User: The target is a putative cellulose synthase from Enterobacteriaceae, possibly a single domain of it.

Target sequence: MPLICVCSPKGGVGKTTLAANLAYSLARTGSKVLALDFDVQNALRLHFGVPLNDERGYVAKALELHDWSQCVLSAGSNIFVLPYGEVSEAQRQAFDEQLTHNDHFLQRGLSALLNYPGLITIADMPPGPSPALKALTGLADLHLIRCWRIPLDVDPGARRKAAPDRRGAES

Starting minibinder: DNAKEYRIKTLRIRIRTYKHIYLAFEELLEEAINDEDKDEELIKELEKVLKSVKKKIKKLKKQLKKALQ

Predicted starting complex, target first:
């Protein structure tokens, strides 16, 4: 199934906002969408009505679980979120070591989601070069979107709020 | 046989899914073009993805046509 990766060379270029806007646009077509967070900042979930104090995510449990679909949250309106979650430095490091040294780590954790019929996955990649992007190559129909510009006053959230994405906030 | 039927069903789902992706990217491209503070690099990236998605749909339709024979 389709996997769309949103990448940037640097933080602060609107990468996460673009990933969220794409997810809402896809959900409006009637598609089921998974918003998948690879960024330790854990910011993607905030675009989908997950409260700031909600620490749930997949990375803290990634070595214990062989199927990360158990960590998926519903955001309503055909949108699902797999949040990075709050992690200790040790948990983040253990996850990154698996990404670098285990070529099957992501396939094992994500295969149920990536093989789900009709599910479109949007991955918000960490800024800069990423071992996660390398590990995702060949797992699905992968497409990349790169963001380079640092906006002076871009507010994709305002355009997003004008779109019919209120259903995600209401779940 | 059952393998052929499963392949046809899977191809139809993939084609429909990619058509939805095309529509969503068209919407994002229109928004980016009409933005007062145009991000020309984003516009180029969205156009690149639309071209890639259109090419993928064409390949899947060819595979479906062949599977139906």
């Amino acid at each position: 199934m389709p996997l769309i990766c949103v990448c940037s060379p640097k933080g602060g270029v609107g990468k996460t906002t673009l990933a969220a806007n794409l997810a809402y646009s896809l959900a409006r077509t009637g598609s089921k969408v998974l918003a998948l967070d690879f960024d330790v900042q854990n910011a993607l979930r905030l675009h989908f009505g997950v409260p700031l104090n909600d620490e749930r995510g997949y990375v803290a449990k990634a070595l214990e679980l062989h199927d990360w679909s158990q960590c998926v949250l519903s955001a309503g309106s055909n949108i699902f979120v797999l949040p990075y979650g709050e992690v200790s430095e040790a948990q983040r490091q253990a996850f990154d070591e698996q990404l670098t040294h285990n070529d099957h780590f992501l396939q094992r954790g994500l295969s149920a989601l990536l093989n789900y019929p009709g599910l479109i996955t949007i991955a918000d990649m960490p800024p800069g070069p990423s071992p996660a992007l390398k590990a995702l190559t060949g797992l699905a129909d992968l497409h990349l979107i790169r963001c380079w510009r640092i906006p002076l006053d871009v507010d994709p959230g305002a355009r997003r709020k004008a779109a019919p994405d209120r259903r995600g906030a209401e779940s | 046989d059952n393998a052929k039927e499963y392949r046809i069903k899977t191809l139809r789902i993939r084609i429909r899914t990619y058509k939805h992706i095309y529509l969503a990217f068209e919407e994002l491209l229109e928004e980016a073009i009409n933005d007062e503070d145009k991000d020309e690099e984003l516009i180029k990236e969205l156009e690149k993805v639309l071209k890639s998605v259109k090419k993928k749909i064409k390949k899947l339709k060819k595979q479906l046509k062949k599977a139906l024979q």

Advisor: All structures here are generated by models, and the effects on binding are predicted from them rather than measured.

User: What happens with I21L, in the binder's first helix?

Advisor: I21 nestles among the target's P2, I4, L26 and I120. Predicted affinity is about the same with leucine, so the baseline stays the starting design. L21 meets the same residues, and binder T17 picks up target G118. This hydrophobic patch apparently accepts either branching pattern.

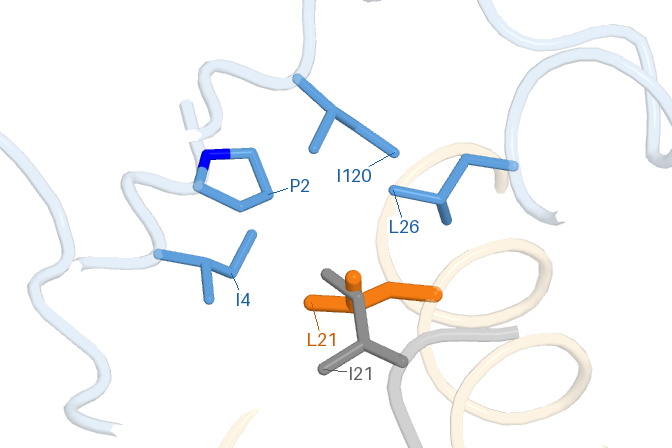
I21L beside target P2, I4, L26 and I120, with the old side chain gray, the new one orange and target residues blue. Throughout, dashed lines are the polar contacts of just the one model drawn; the text follows the consensus of the predictions, so the two can differ.

User: And E27L+V49A, with a mutation in each helix?

Advisor: E27 forms a salt bridge with target R28, while V49 grazes target L144 and I145. The mutant has lower predicted affinity and is dropped. Neither new side chain keeps a lasting contact, and binder E45 loses its hydrogen bond to the backbone of target R146. New contacts from binder L28 and D35 evidently do not compensate. Either mutation could be responsible.

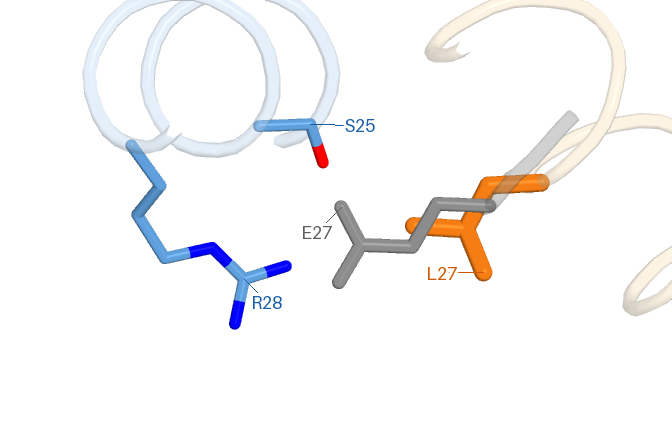
E27L with target S25 and R28.

User: Binder H20 leans on target T29 and hydrogen-bonds to S31. How does H20N fare?

Advisor: It makes little difference to predicted affinity, and histidine stays. Asparagine preserves both interactions, which suggests that a small polar amide can do the ring's job here.

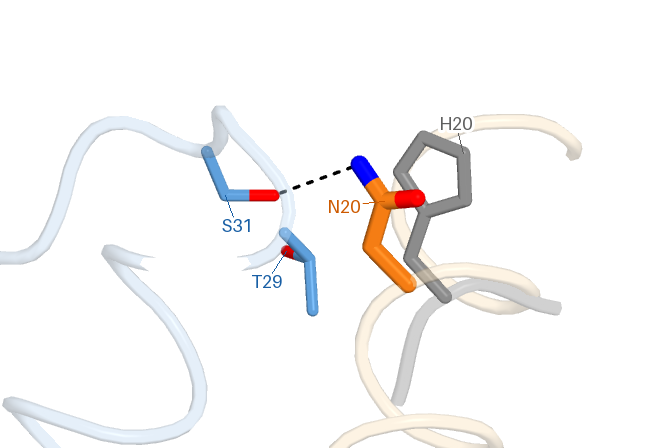
H20N next to target T29 and S31.

User: What about E45F, in the second helix?

Advisor: E45 lies against target R146 and hydrogen-bonds to its backbone. With phenylalanine, predicted affinity is lower, so it is not kept. The ring turns to target L18 and the binder settles differently, separating its I13 from target P117 and its R14 from M1, and breaking the hydrogen bond from its Y18 to H143. Phenylalanine cannot replace glutamate's hydrogen bond, which may help hold the binder in position.

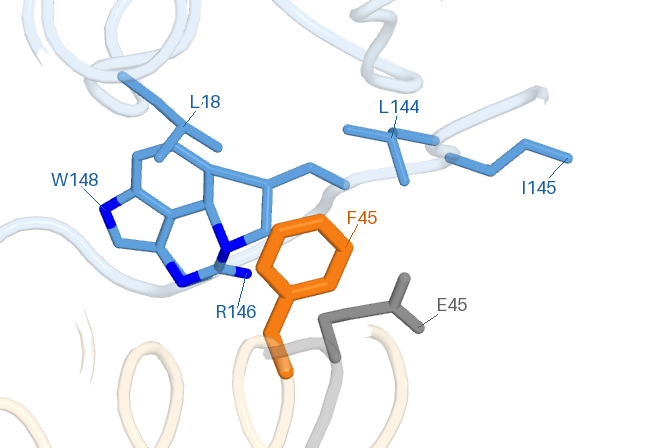
E45F among target L18, L144, I145, R146 and W148.

User: Binder I13 rests on P117, in a target loop. What does I13M do?

Advisor: Predicted affinity comes out lower, and the baseline keeps isoleucine. The methionine trades P117 for target M1, while binder R14 loses its own contact with M1. The longer chain may be crowding out a neighbor instead of adding to the interface.

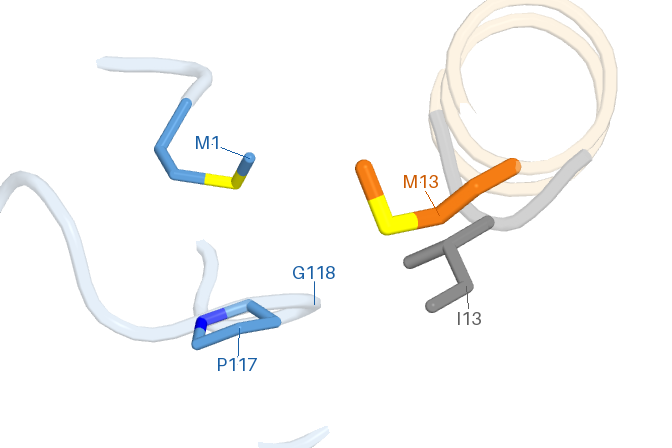
I13M near target M1, P117 and G118.

User: How about reversing a charge with E41K?

Advisor: E41, in the second helix, lies along target W148. Predicted affinity is essentially unchanged, and the mutation is not adopted. Lysine touches the same tryptophan, so the contact probably uses the side chain's carbon stem, whatever the charge at its tip.

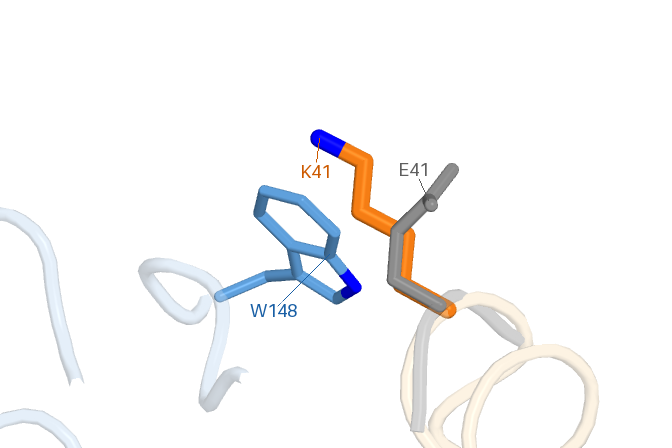
E41K against target W148.

User: Binder K48 sits close to target R146, and both are positive. What comes of K48M?

Advisor: The result is lower predicted affinity, so lysine remains. Methionine finds no stable partner, the binder moves, and its E41 comes away from target W148. Removing a like charge might be expected to help, and the contacts do not clearly explain why it fails to.

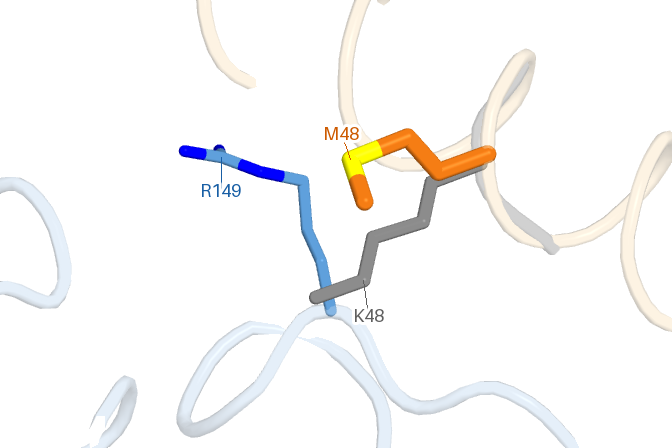
K48M near target R149, with the old binder overlaid on the new pose.

User: What about D35E+V49M?

Advisor: D35, in the loop between the binder's helices, has no regular partner, and V49 only brushes target L144 and I145. Predicted affinity is higher, and this mutant becomes the baseline. E35 still makes no lasting contact, but M49 reaches H143 on the target's strand. A longer hydrophobic chain plausibly fills space that valine leaves open, although the two mutations cannot be credited separately.

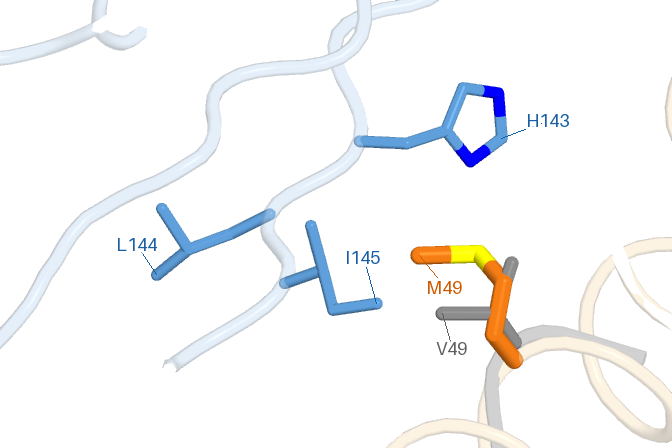
V49M alongside target H143, L144 and I145.

User: How does H20N behave on this baseline?

Advisor: H20 still touches target T29 and hydrogen-bonds to S31. Once again predicted affinity hardly moves, and histidine is retained. N20 reproduces both contacts, reinforcing the idea that either polar side chain suits this spot.

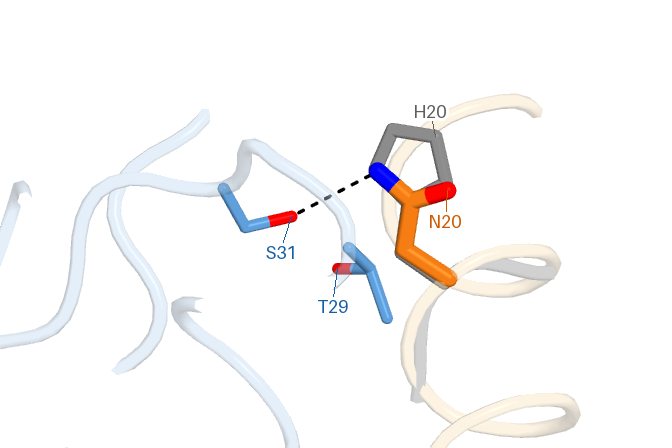
H20N with target T29 and S31.

User: Binder A24 faces S25 and L26 on a target helix. What is the effect of A24V?

Advisor: The two are about level in predicted affinity, so alanine stays. Valine touches the same residues, but binder E27 loses its bonds to target S25 and R28, and binder L28 leaves N21. The extra bulk seems to fit at its neighbors' expense, with no net gain.

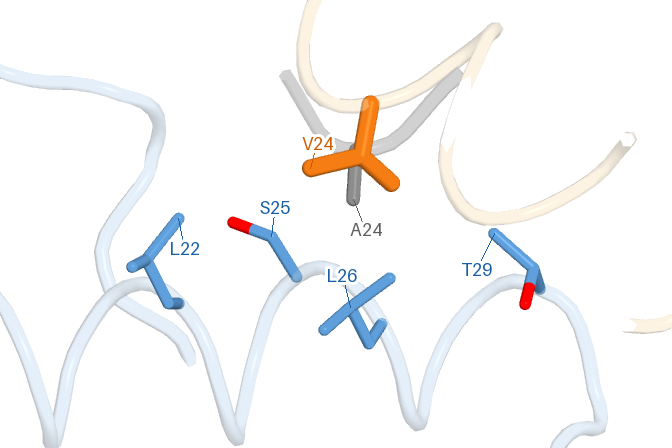
A24V facing target L22, S25, L26 and T29.

User: And L28V+K56Y?

Advisor: L28 sits against target N21 and L22, and K56, in the second helix, makes a salt bridge with target D141. Predicted affinity is far lower, and both mutations are discarded. V28 retains only L22, and Y56 has no consistent partner. The binder is displaced, losing the same I13, R14 and Y18 contacts as with E45F. Shorter reach at 28, the lost charge pair or tyrosine's bulk could each contribute.

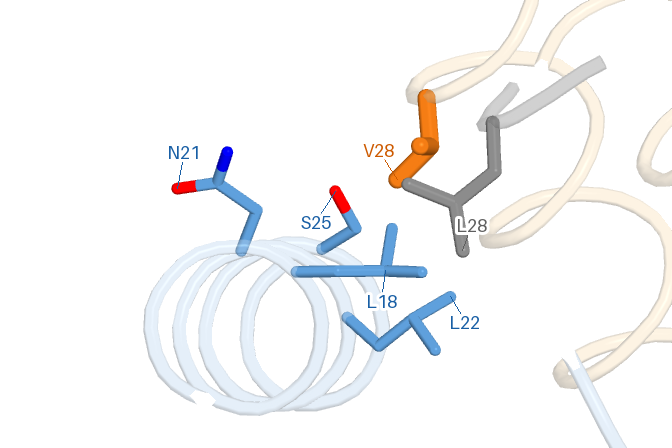
L28V beside target L18, N21, L22 and S25.

User: In the baseline, binder E27 hydrogen-bonds to target S25 and pairs with R28. What does E27T give?

Advisor: Much the same predicted affinity, and the baseline is unchanged. Threonine makes neither bond, and binder L28 slips off target N21. The salt bridge therefore looks dispensable, perhaps because water competes for such charged groups. That casts some suspicion on V49A in the earlier E27L+V49A mutant.

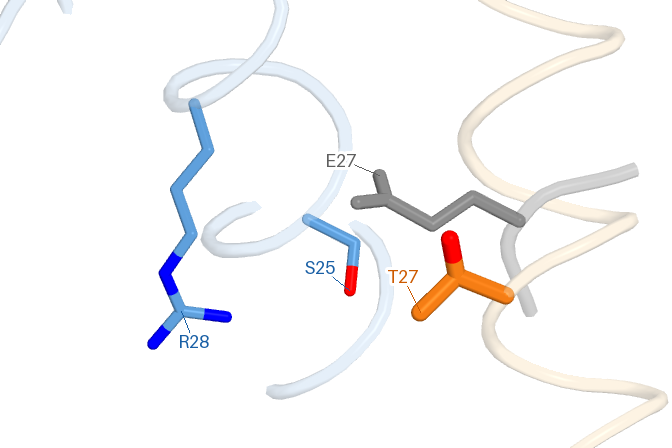
E27T near target S25 and R28.

User: What happens with R14H+E45P?

Advisor: R14 touches target M1 and forms a salt bridge with D141, while E45 lies against target R146. This pair has lower predicted affinity and is not carried forward. H14 keeps M1 and hydrogen-bonds to D141, but P45 only skims I145 and R146. The binder repositions, gaining contacts through F25, S52 and K56 while losing some through E27 and L28. Proline may distort the second helix, though giving up the salt bridge could also matter.

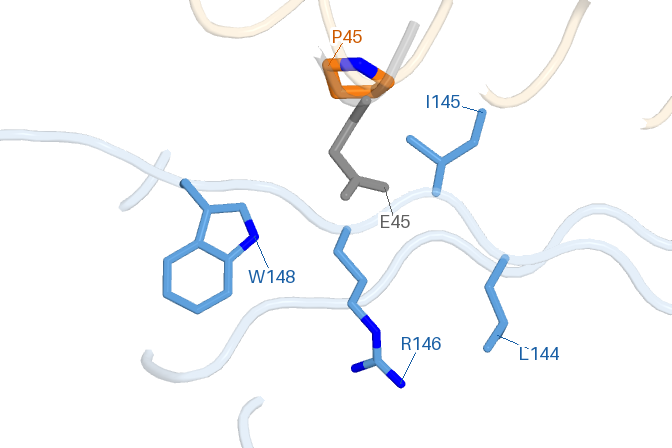
E45P by target L144, I145, R146 and W148.

User: Binder T17 touches target P2 and I120. How does T17S do?

Advisor: Serine gives higher predicted affinity and joins the baseline. It keeps both contacts, and the differences appear elsewhere. Binder A24 gains a backbone hydrogen bond to target S25, binder D39 pairs with R146, and binder F25 exchanges I4 for L144, while binder Y18 lets go of H143. Removing a methyl group may allow the helix to seat a little differently, with benefits spread along the interface.

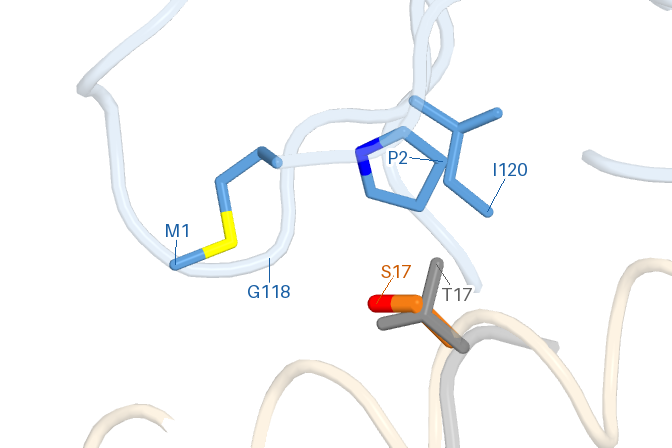
T17S among target M1, P2, G118 and I120.

User: Binder M49 now lies against target H143 and L144. What about M49L?

Advisor: Predicted affinity is lower with leucine, so methionine stays. L49 touches target I145 instead. Binder Y18 regains H143 and F25 returns to I4, but the A24 hydrogen bond disappears, as does a salt bridge from binder D37 to target R149. This single mutation supports a role for methionine itself, probably through its long, unbranched shape.

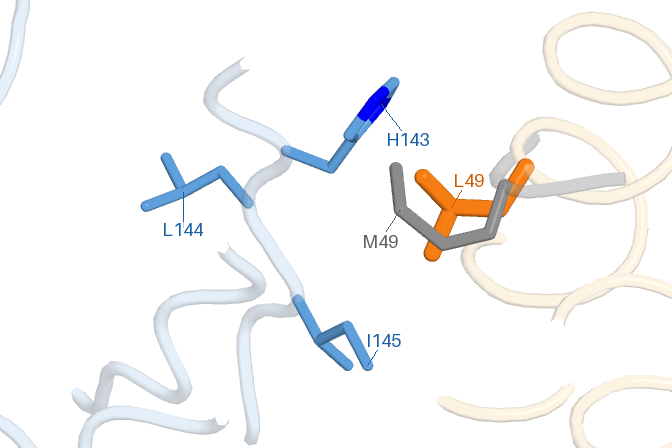
M49L with target H143, L144 and I145.

User: And I21K?

Advisor: I21 is still surrounded by target P2, I4, L26 and I120. The mutant's predicted affinity is far lower, and it is rejected. No reliable binding arrangement emerges, so its contacts cannot be described. Lysine would put a charge into a hydrophobic patch, a likely reason for the contrast with leucine.

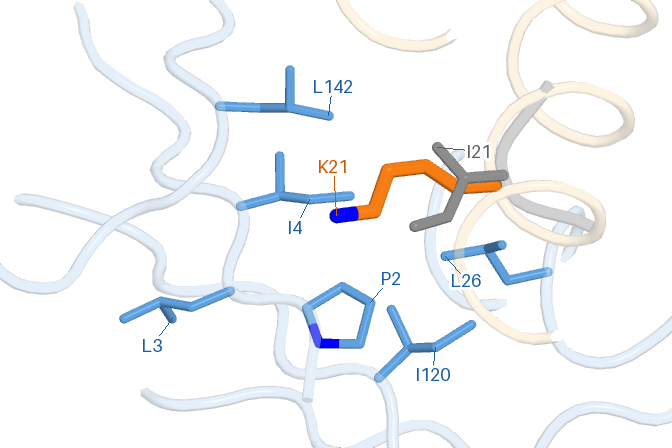
I21K overlaid on the baseline's pose, among target P2, L3, I4, L26, I120 and L142.

User: What does Y18V+E27G do?

Advisor: Y18 rests on target P2 and hydrogen-bonds to D141, while E27 bonds to target S25 and R28. Together the mutations give much lower predicted affinity, and neither is kept. V18 scarcely reaches P2, G27 holds nothing, and the binder shifts, losing contacts through R14, F25 and D37. Since E27T is tolerated, the missing tyrosine is the likelier cause, but glycine could also weaken the helix.

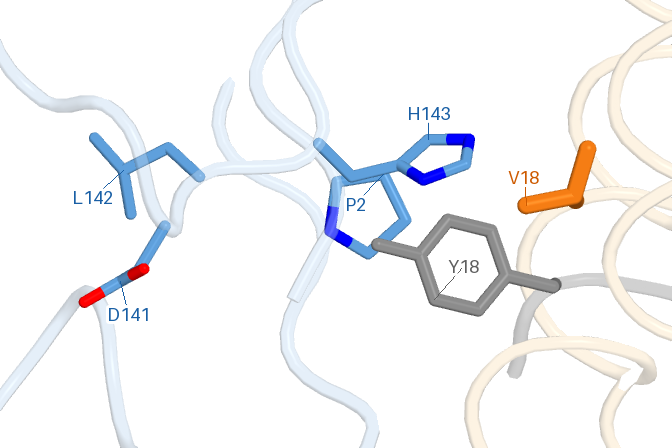
Y18V near target P2, D141, L142 and H143.

User: What about E27M on its own?

Advisor: The glutamate's partners remain target S25 and R28. There is no appreciable change in predicted affinity, so the baseline stands. Methionine lies against S25 without those polar bonds, and binder A24 loses its backbone hydrogen bond to that serine. Position 27 again seems not to need a charge.

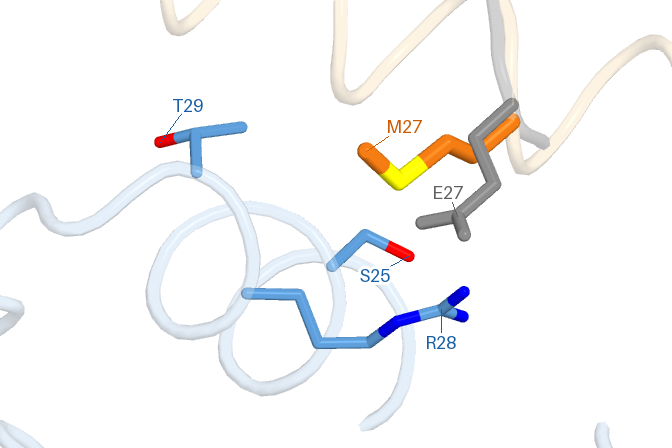
E27M beside target S25, R28 and T29.

User: How does I21L+K56E fare?

Advisor: I21 occupies its patch of target P2, I4, L26 and I120, while K56 now makes only glancing contact with target D141. Predicted affinity stays about where it is, and the pair is not adopted. L21 keeps I4 and L26, and E56 has no stable partner. Binder F25 leaves target L144, and binder V53 leaves L142. The lysine appears to contribute little on this baseline, unless the two mutations offset each other.

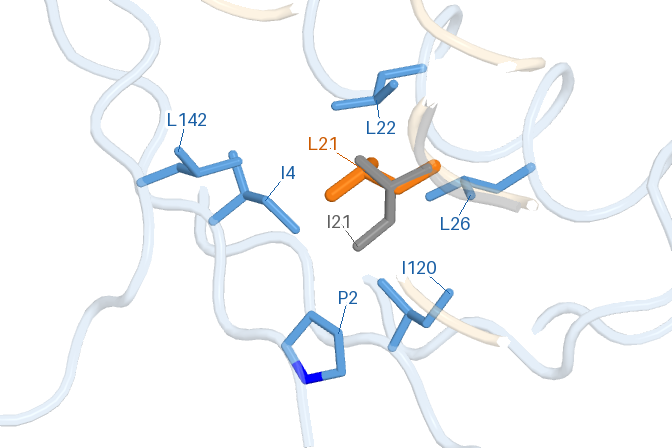
I21L among target P2, I4, L22, L26, I120 and L142.

User: Which design is best overall?

Advisor: The one carrying T17S+D35E+V49M. Its predicted affinity is far higher than the starting design's, and its interface is modelled with confidence.

Final sequence: DNAKEYRIKTLRIRIRSYKHIYLAFEELLEEAINEEDKDEELIKELEKMLKSVKKKIKKLKKQLKKALQ

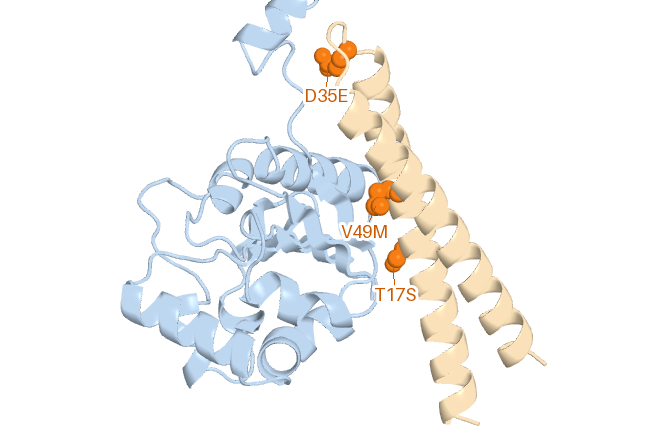
The final complex, with the target pale blue, the binder pale orange and side chains that differ from the start as orange spheres.

User: So what does this target want from a binder?

Advisor: The predictions favor a hydrophobic center with polar contacts around it. On the binder's first helix, position 21 needs a nonpolar side chain, such as isoleucine or leucine, against target I4 and L26. Serine is preferred to threonine at 17, and isoleucine to methionine at 13. Binder F25 and L28 cover target L22, while R14 and Y18 bond to D141. These look worth keeping, though none is mutated alone.

On the second helix, the predictions favor methionine at 49 against target H143 and L144, glutamate at 45 for a hydrogen bond to the target's backbone, and lysine at 48, for unclear reasons. The binder's loop adds salt bridges from D37 to target R149 and from D39 to R146. Binder positions 20, 24, 27 and 41 tolerate some variation.

The main things to avoid are a charge at 21, an aromatic ring at 45, shorter side chains at 49 and, less certainly, proline or glycine within the helices.